# Side-chain replacements in a minibinder against a Ycf48/Hcf136-like protein

The target is the photosynthesis system II assembly factor Ycf48/Hcf136-like domain-containing protein from a candidate division TA06 bacterium.

Target sequence: MSKRGLVVLGVMLLFLATPVRPGGVDSDPKHLPDTHRKLNGVCTVTEALTWAVGDSGIILRRGGSPAWQPVDVAGIVQEHWDFHGVSFLNSNIGWVVGEKNGDPNSHLGIVLKTTNGGQTWFISWPSPPPGVRAIPFSDIHFANQRHGWITAGEKYMLRTNDGGYTWVWMLTEGRGG

Starting binder: SDDDDEVIVTVYYQDEDGEWKEATATEYEDEDDVPDSEELEVMAQKVLKAHPKAKEVQAVLTRNGEFVEGVLINPPPQ

Structure prediction before any mutation:
């Protein structure tokens, strides 16, 4: 019968909420992510809260309204990083991973952790050891606050049992057991 | 065979200036003595205790110069 958003606040919204957004184009920066940059990962935390991440420093949060809000990470030059994976356990605790952009021969990984919904972030660059090439981090998943995994390149995994303070790098190629 | 392999665990730390330093390096002749990931973490924690302002500590196992496994610690800011 009726669309939920059109009748939620019947008096006021019916006269102001005309959705004329042809082709999904909305030039209001409060309502759209940066459309010229690729989005790579999405995590829906609740029906009312979603995170999205992408190239050139994109981290977006949408909760409670139609507008996507950009999220700034202090302590890095954010546009120098392409973010590929995002995993949140709840509205407060989550992780973002990615790689440094701008050098096709170097893919230094980055891990961002928040415990306050993206207001501040613990930043780490789990550096490859000497003699190992920089490895992009492509995805991340946490089962709970302590236990999580990162995929890195074609043959590496990182595992944590303490919420991302220590990571075990492991070579997974040819290791089925 | 493991008798022919060069297995080394090196523990590195990154100082406050971002410079990497080697804290220890141990060669293992017997495969049975090669540390597992829990033992690598203990080695890394020991170096962190000796260098509490380190930005990162890594205990890295290499075999014939190639990376096999490593444990890294990124301590929170103080």
């Amino acid at each position: 019968m009726s669309k939920r958003g059109l009748v939620v606040l019947g008096v006021m919204l019916l006269f102001l909420a005309t959705p004329v957004r042809p082709g999904g184009v909305d030039s209001d920066p409060k309502h759209l992510p940066d459309t010229h940059r690729k989005l790579n990962g999405v995590c829906t935390v609740t029906e009312a809260l979603t995170w999205a991440v992408g190239d050139s420093g994109i981290i977006l949060r949408r909760g409670g309204s139609p507008a996507w809000q950009p999220v700034d990470v202090a302590g890095i030059v954010q546009e120098h990083w392409d973010f590929h994976g995002v995993s949140f356990l709840n509205s407060n605790i989550g992780w973002v991973v990615g790689e440094k952009n701008g050098d096709p021969n170097s893919h230094l990984g980055i891990v961002l952790k928040t415990t306050n919904g993206g207001q501040t972030w613990f930043i780490s660059w789990p550096s490859p050891p000497p003699g190992v090439r920089a490895i992009p981090f492509s995805d991340i998943h946490f089962a709970n606050q302590r236990h999580g995994w990162i995929t890195a390149g074609e043959k590496y995994m990182l595992r944590t049992n303490d919420g991302g303070y220590t990571w075990v790098w492991m070579l997974t190629e040819g290791r089925g057991g | 065979s493991d008798d022919d392999d060069e297995v080394i665990v090196t523990v590195y730390y990154q100082d406050e200036d971002g410079e990497w330093k080697e804290a220890t390096a141990t060669e293992y002749e017997d495969e049975d003595d090669v540390p597992d990931s829990e033992e690598l973490e203990v080695m890394a924690q020991k170096v962190l205790k000796a260098h509490p302002k380190a930005k990162e500590v890594q205990a890295v196992l290499t075999r014939n110069g190639e990376f096999v496994e490593g444990v890294l610690i990124n301590p929170p800011p103080q």

All structures and effects on binding described here are computed predictions, not measurements.

## Phe67→Glu + Gly70→Ala

The calculation disfavors this mutant relative to the starting design. Originally, binder Phe67 rests against target Pro129, Val132, Tyr156 and Trp169, while Gly70 pairs its backbone with Trp169. The mutant cannot be placed reliably, perhaps because a carboxylate suits this nonpolar patch poorly.

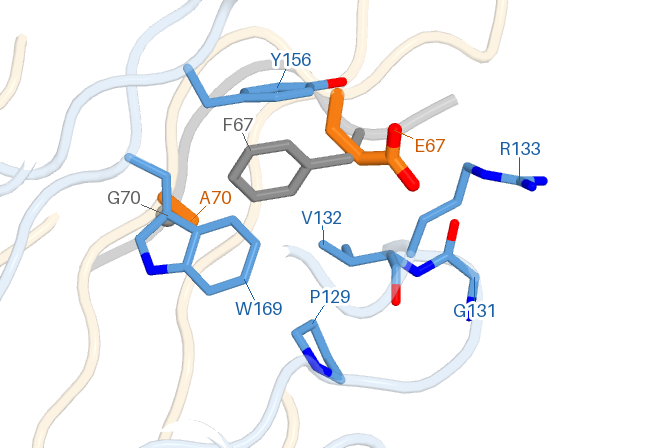
Phe67→Glu + Gly70→Ala, with old side chains gray, new ones orange, and target residues, including Val132 and Trp169, blue. Throughout, dashed lines are the polar contacts of just the one model drawn; the discussion ignores those that don't recur across predictions.

## Tyr12→Phe + Leu72→Phe

Binding is predicted to weaken greatly, and no dependable complex emerges. In the starting binder, Tyr12 contacts target Pro130, and Leu72 sits among target Pro126, Trp167 and Trp169. A rigid ring may fit badly there, although the lost tyrosine hydroxyl could also matter.

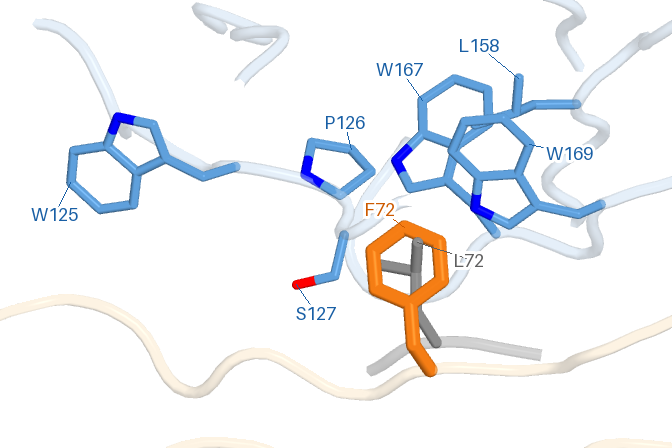
Leu72→Phe beside target Pro126, Trp167 and Trp169.

## Tyr12→Arg + Val71→Ile + Leu72→Lys + Asn74→His

This mutant is strongly disfavored, and its placement is uncertain. All four original residues touch the target, including Val71 at target Val168 and Asn74 at target Tyr165. Introducing charge into Leu72's nonpolar surroundings is one plausible cost.

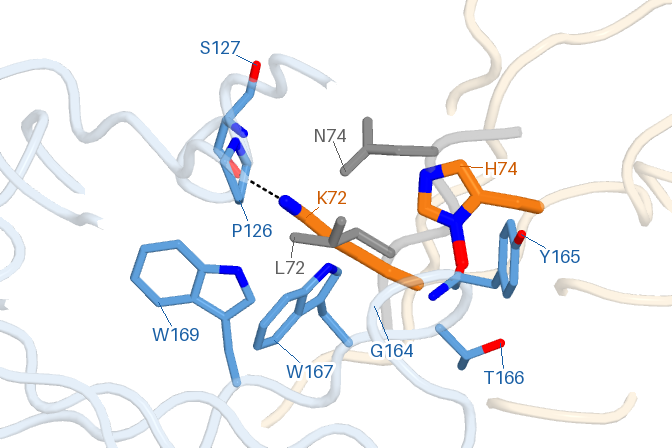
Leu72→Lys + Asn74→His near target Pro126, Tyr165 and Trp167.

## Glu56→Tyr + Phe67→Gln + Gly70→Ala + Leu72→Met

Together, these replacements are predicted to strengthen binding greatly, and all enter the running best. On the binder's third strand, Glu56 hydrogen-bonds to the backbone of target Ser127; tyrosine instead bonds to that of Ile123 and lies against Ile123 and Pro126.

On the fourth strand, Gln67 retains contact with target Trp169 and bonds to the Arg133 backbone. Ala70 adds packing against target Trp169, and flexible Met72 meets target Trp125 and Pro126, both preserving their backbone pairing. Better coverage of nonpolar surface may explain the gain, but no single replacement can be credited.

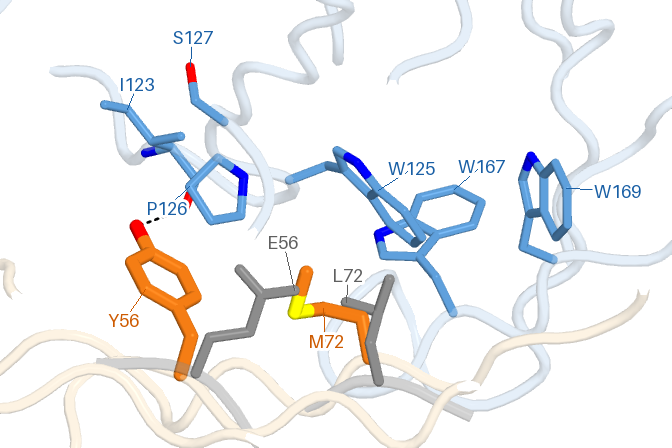
Leu72→Met + Glu56→Tyr with target Ile123, Trp125 and Pro126.

## Arg63→His + Glu69→Gly

The calculation favors this pair, and both are carried forward. Whereas Arg63 has no stable partner, His63 hydrogen-bonds to target Arg175. Position 69 only grazes the target in either form, but binder Leu61 now reaches target Met170, possibly because removing the glutamate side chain makes room.

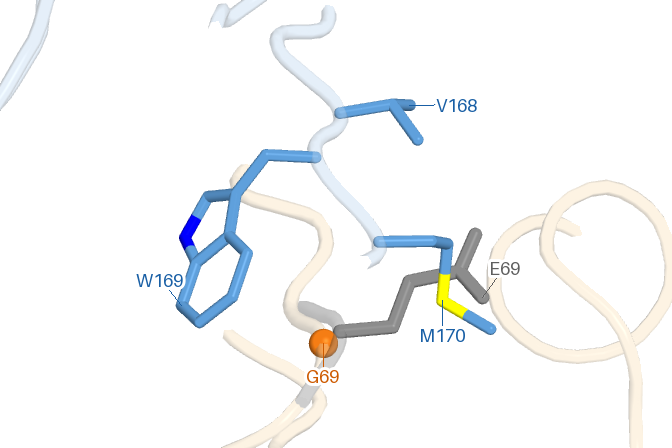
Glu69→Gly opposite target Val168, Trp169 and Met170.

## Tyr56→Ser + Ala70→Tyr

Predicted binding is weaker than for the running best. Tyr70 adds contacts with target Trp125 and Val132, but the short Ser56 loses target Ile123, and binder Asn74 loses hydrogen bonds to target Gly164 and Tyr165. The extra packing apparently fails to compensate.

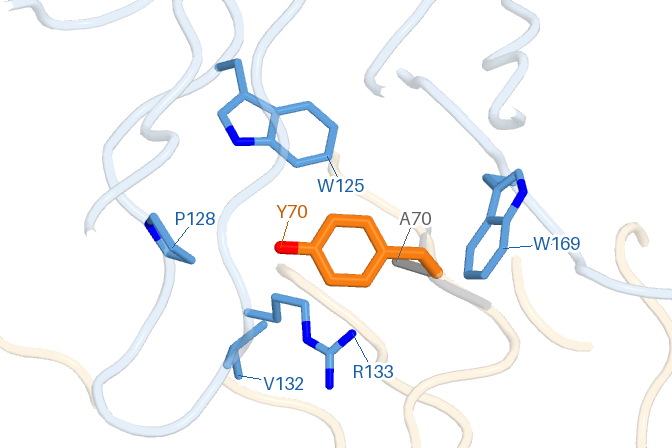
Ala70→Tyr among target Trp125, Val132 and Trp169.

## Glu31→Lys + Tyr56→Ser + Val68→Ala + Gly69→Glu

The calculation strongly disfavors this combination. Ser56 again gives up target Ile123, and Ala68 loses valine's packing and backbone bond with target Leu171. With glutamate restored at 69, binder Leu61 leaves target Met170, consistent with a need for space there.

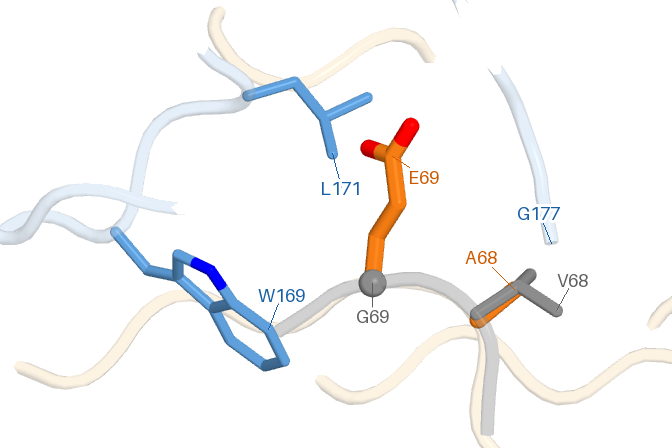
Val68→Ala + Gly69→Glu near target Trp169 and Leu171, with the old binder superposed on the new pose.

## Ser37→Tyr + Tyr56→Arg + Val68→Phe + Met72→Ala

A large loss of binding is predicted. Ala72 keeps its backbone bond but cannot reach target Trp125 and Pro126, Arg56 loses tyrosine's contacts, and Phe68 only brushes target Leu171. These losses seem to outweigh Tyr37's added contact with target Val168.

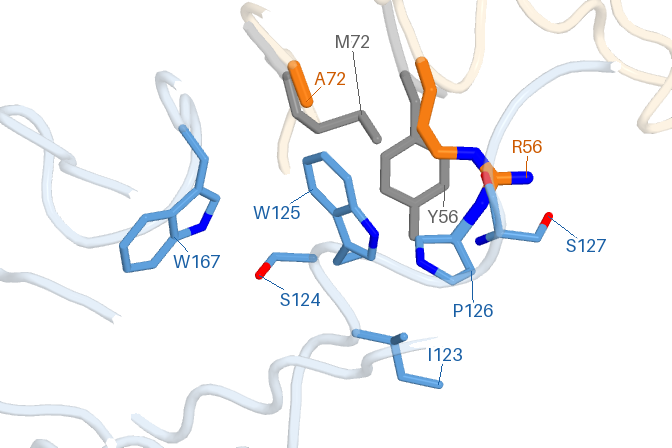
Met72→Ala + Tyr56→Arg beside target Ile123, Trp125 and Pro126.

## His63→Gln + Met72→Phe

This pair is disfavored. Gln63 lacks histidine's bond to target Arg175, and Phe72 retains target Trp125 but loses Pro126. Methionine may follow this surface better than a rigid ring, although the two replacements cannot be separated.

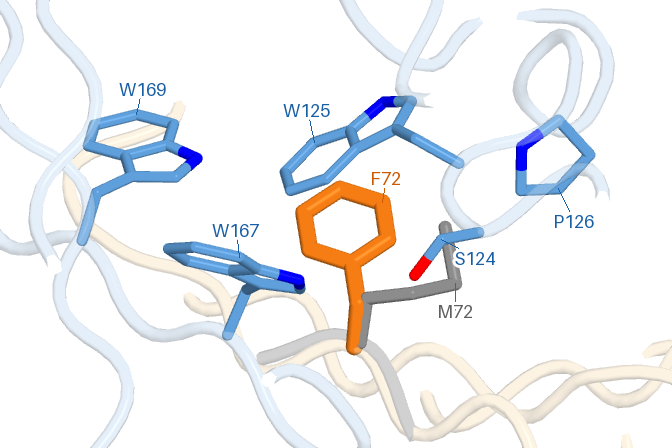
Met72→Phe with target Trp125, Pro126 and Trp167.

## Gly69→Asp + Ile73→Val

These replacements are predicted to weaken binding sharply. Both positions touch the target only lightly before and after, yet binder Leu61 loses target Met170, and Val68 loses its backbone bond to target Leu171. An acidic side chain at 69 may displace this end of the strand.

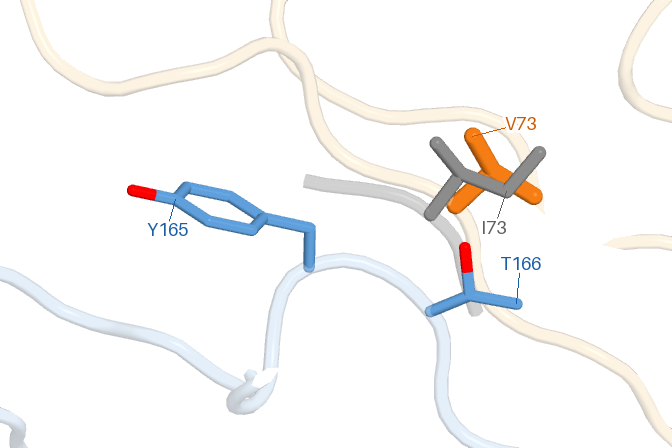
Ile73→Val near target Tyr165 and Thr166.

## Tyr12→Leu + Ala70→Tyr

The mutant is heavily disfavored and has no reliable bound arrangement. In the running best, Tyr12 covers target Pro129 and Val132, and Ala70 meets target Trp169. Because Tyr70 still allows a modelled complex alongside Ser56, losing the ring at 12 probably contributes.

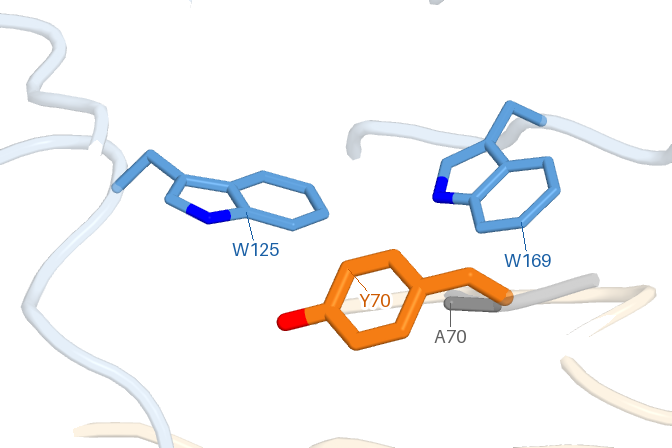
Ala70→Tyr near target Trp125 and Trp169, with the mutant superposed on the earlier pose.

## Gln45→Ala + Val60→Ala

Predicted binding is essentially unchanged, so the running best stands. Gln45, on the binder's helix, has only a glancing contact with target Thr166 to lose, and Ala60 still meets target Val132. Binder Glu66 gains a salt bridge to target Arg133 without net benefit.

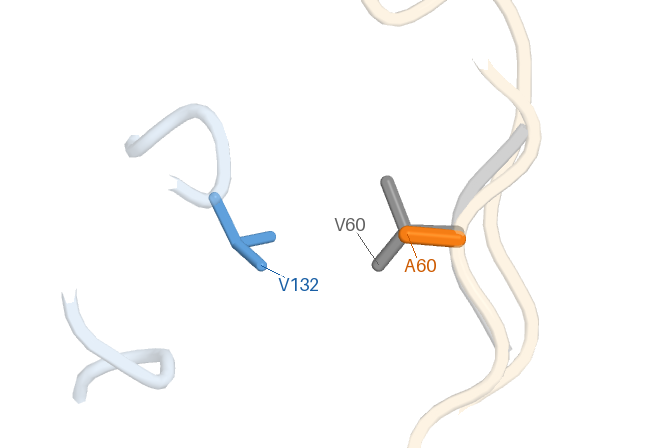
Val60→Ala beside target Val132.

## Glu41→Phe + Tyr56→Leu + Ala70→Gly + Met72→Gly

Much weaker binding is predicted. Both glycines keep their backbone bonds but forfeit packing against target Trp169, Trp125 and Pro126, while Leu56 loses target Ile123. Strand pairing alone appears insufficient, and glycine may also loosen the binder's sheet.

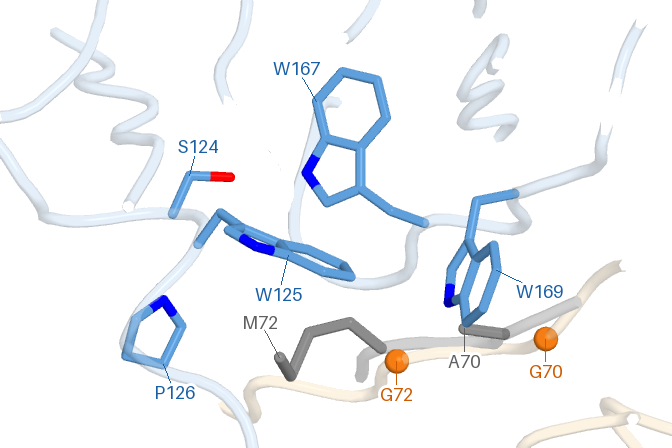
Met72→Gly + Ala70→Gly opposite target Trp125, Trp167 and Trp169.

## Val34→Leu + Ser37→Asp + Gln45→Arg + Gln67→Ile

The calculation disfavors this set. Asp37 gains a salt bridge to target Arg175, and Arg45 a hydrogen bond to target Thr166. However, position 67 shifts from target Val132 and Trp169 to Arg133. Binder Leu61's packing and Val68's backbone bond also disappear, plausibly outweighing the polar gains.

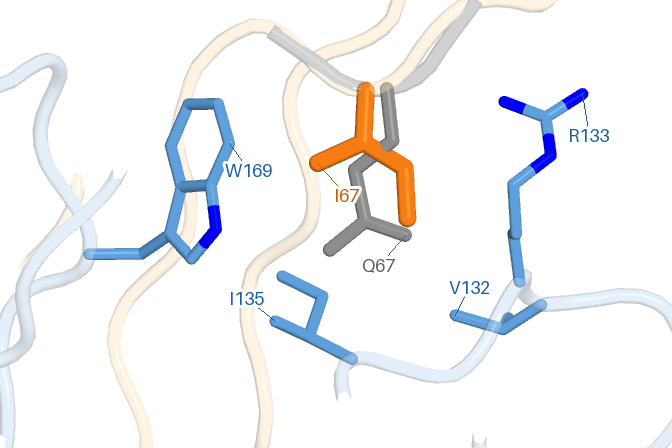
Gln67→Ile among target Val132, Arg133 and Trp169.

## Gln58→Met + Gly65→Tyr + Gln67→Trp + Val71→Asn

Binding is predicted to weaken. Met58 packs against target Pro128, Asn71 bonds to the target Trp169 backbone, and Trp67 exchanges glutamine's partners for target Arg133, Ile135 and Tyr156. Binder Leu61's packing and Val68's backbone bond are again lost, perhaps because the bulky indole shifts the strand.

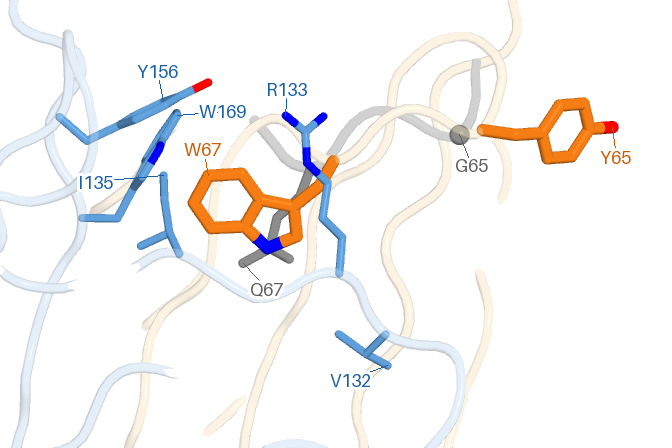
Gln67→Trp + Gly65→Tyr with target Arg133, Ile135 and Tyr156.

## Glu31→Asp + Leu40→Ile + Ala70→Leu + Val71→Ala

This mutant is disfavored by the calculation. Asp31 forms a salt bridge with target Arg175, and Leu70 adds target Trp125 and Ile135, but Ala71 largely loses valine's contact with target Val168. That loss or crowding at 70 could be responsible; the contacts do not settle it.

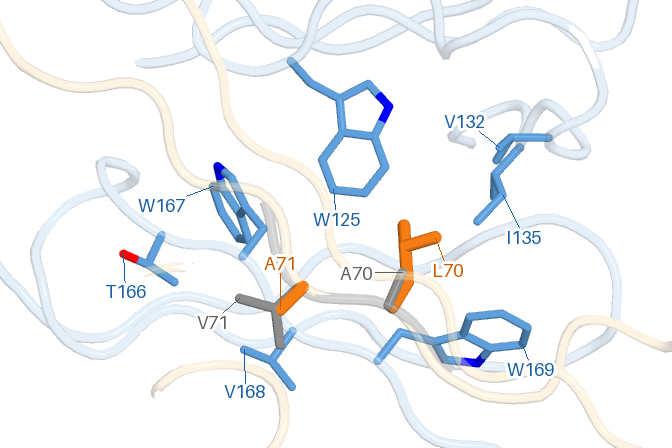
Ala70→Leu + Val71→Ala near target Trp125, Val168 and Trp169.

## Tyr12→Arg + Val68→Ala + Ile73→Thr + Pro75→Ala

The prediction is for weaker binding. Thr73 gains a hydrogen bond to target Thr166, but Arg12 loses target Val132, and Ala68 keeps only its backbone bond to target Leu171. Binder Trp20 also loses target Ser127, Pro128 and Pro130, suggesting that reduced coverage of this loop is costly.

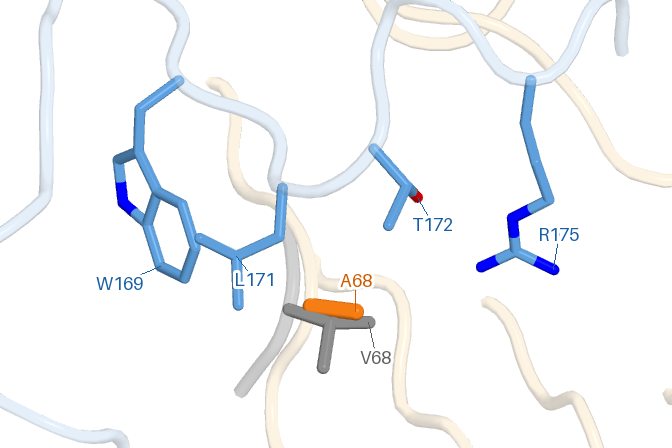
Val68→Ala beside target Trp169 and Leu171.

## Asp36→Thr + Pro77→Leu

The calculation is indifferent to this pair, and neither replacement is kept. Position 36 remains marginal beside target Met170, while Leu77 loses proline's contact with target Phe122, which therefore appears dispensable.

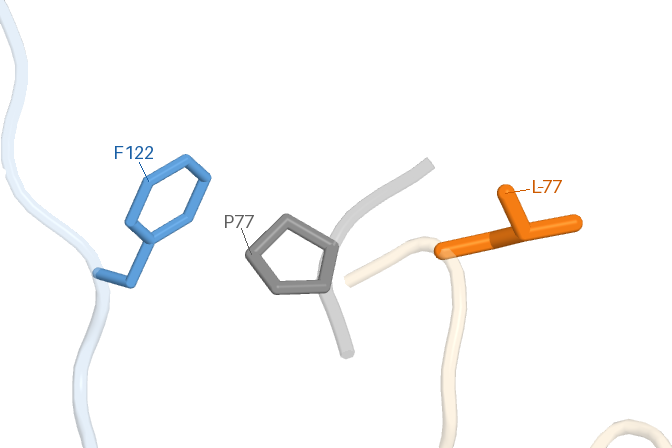
Pro77→Leu with target Phe122.

## The final design and the target's preferences

The best design overall carries Glu56→Tyr + Arg63→His + Phe67→Gln + Glu69→Gly + Gly70→Ala + Leu72→Met and is predicted to bind far more strongly than the starting binder.

Final sequence: SDDDDEVIVTVYYQDEDGEWKEATATEYEDEDDVPDSEELEVMAQKVLKAHPKAKYVQAVLTHNGEQVGAVMINPPPQ

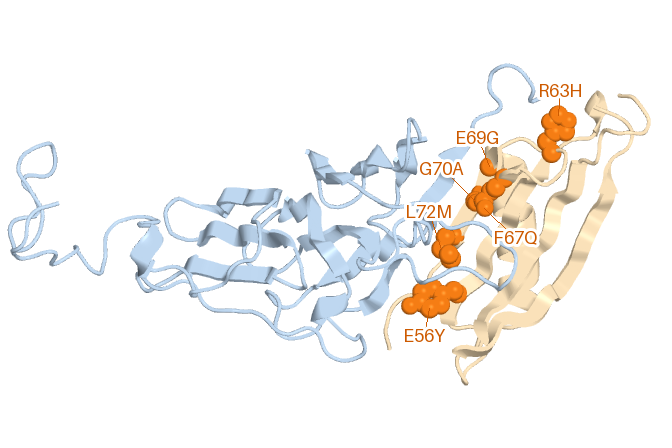
The final complex, with the target pale blue, the binder pale orange and replaced side chains as orange spheres.

The predictions favor a binder that extends the target's sheet, with binder positions 68, 70, 72 and 74 pairing with the backbone of target Leu171, Trp169, Trp167 and Tyr165, respectively. Along this edge they prefer nonpolar side chains of matched size: valine at 68 and 71, alanine at 70 and flexible methionine at 72, together with glutamine at 67 and glycine at 69. Around it, binder aromatics Tyr12, Trp20 and Tyr56 cover the target's proline-rich loop, Leu61 meets target Met170, and His63 hydrogen-bonds to target Arg175.

These preferences are inferred from combined replacements. Within that limit, the predictions argue against acidic residues at 69, bulk at 70, aromatic, charged or very small residues at 72, and removal of the rings at 12 and 56. They also favor preserving the central packing and strand pairing over adding peripheral salt bridges.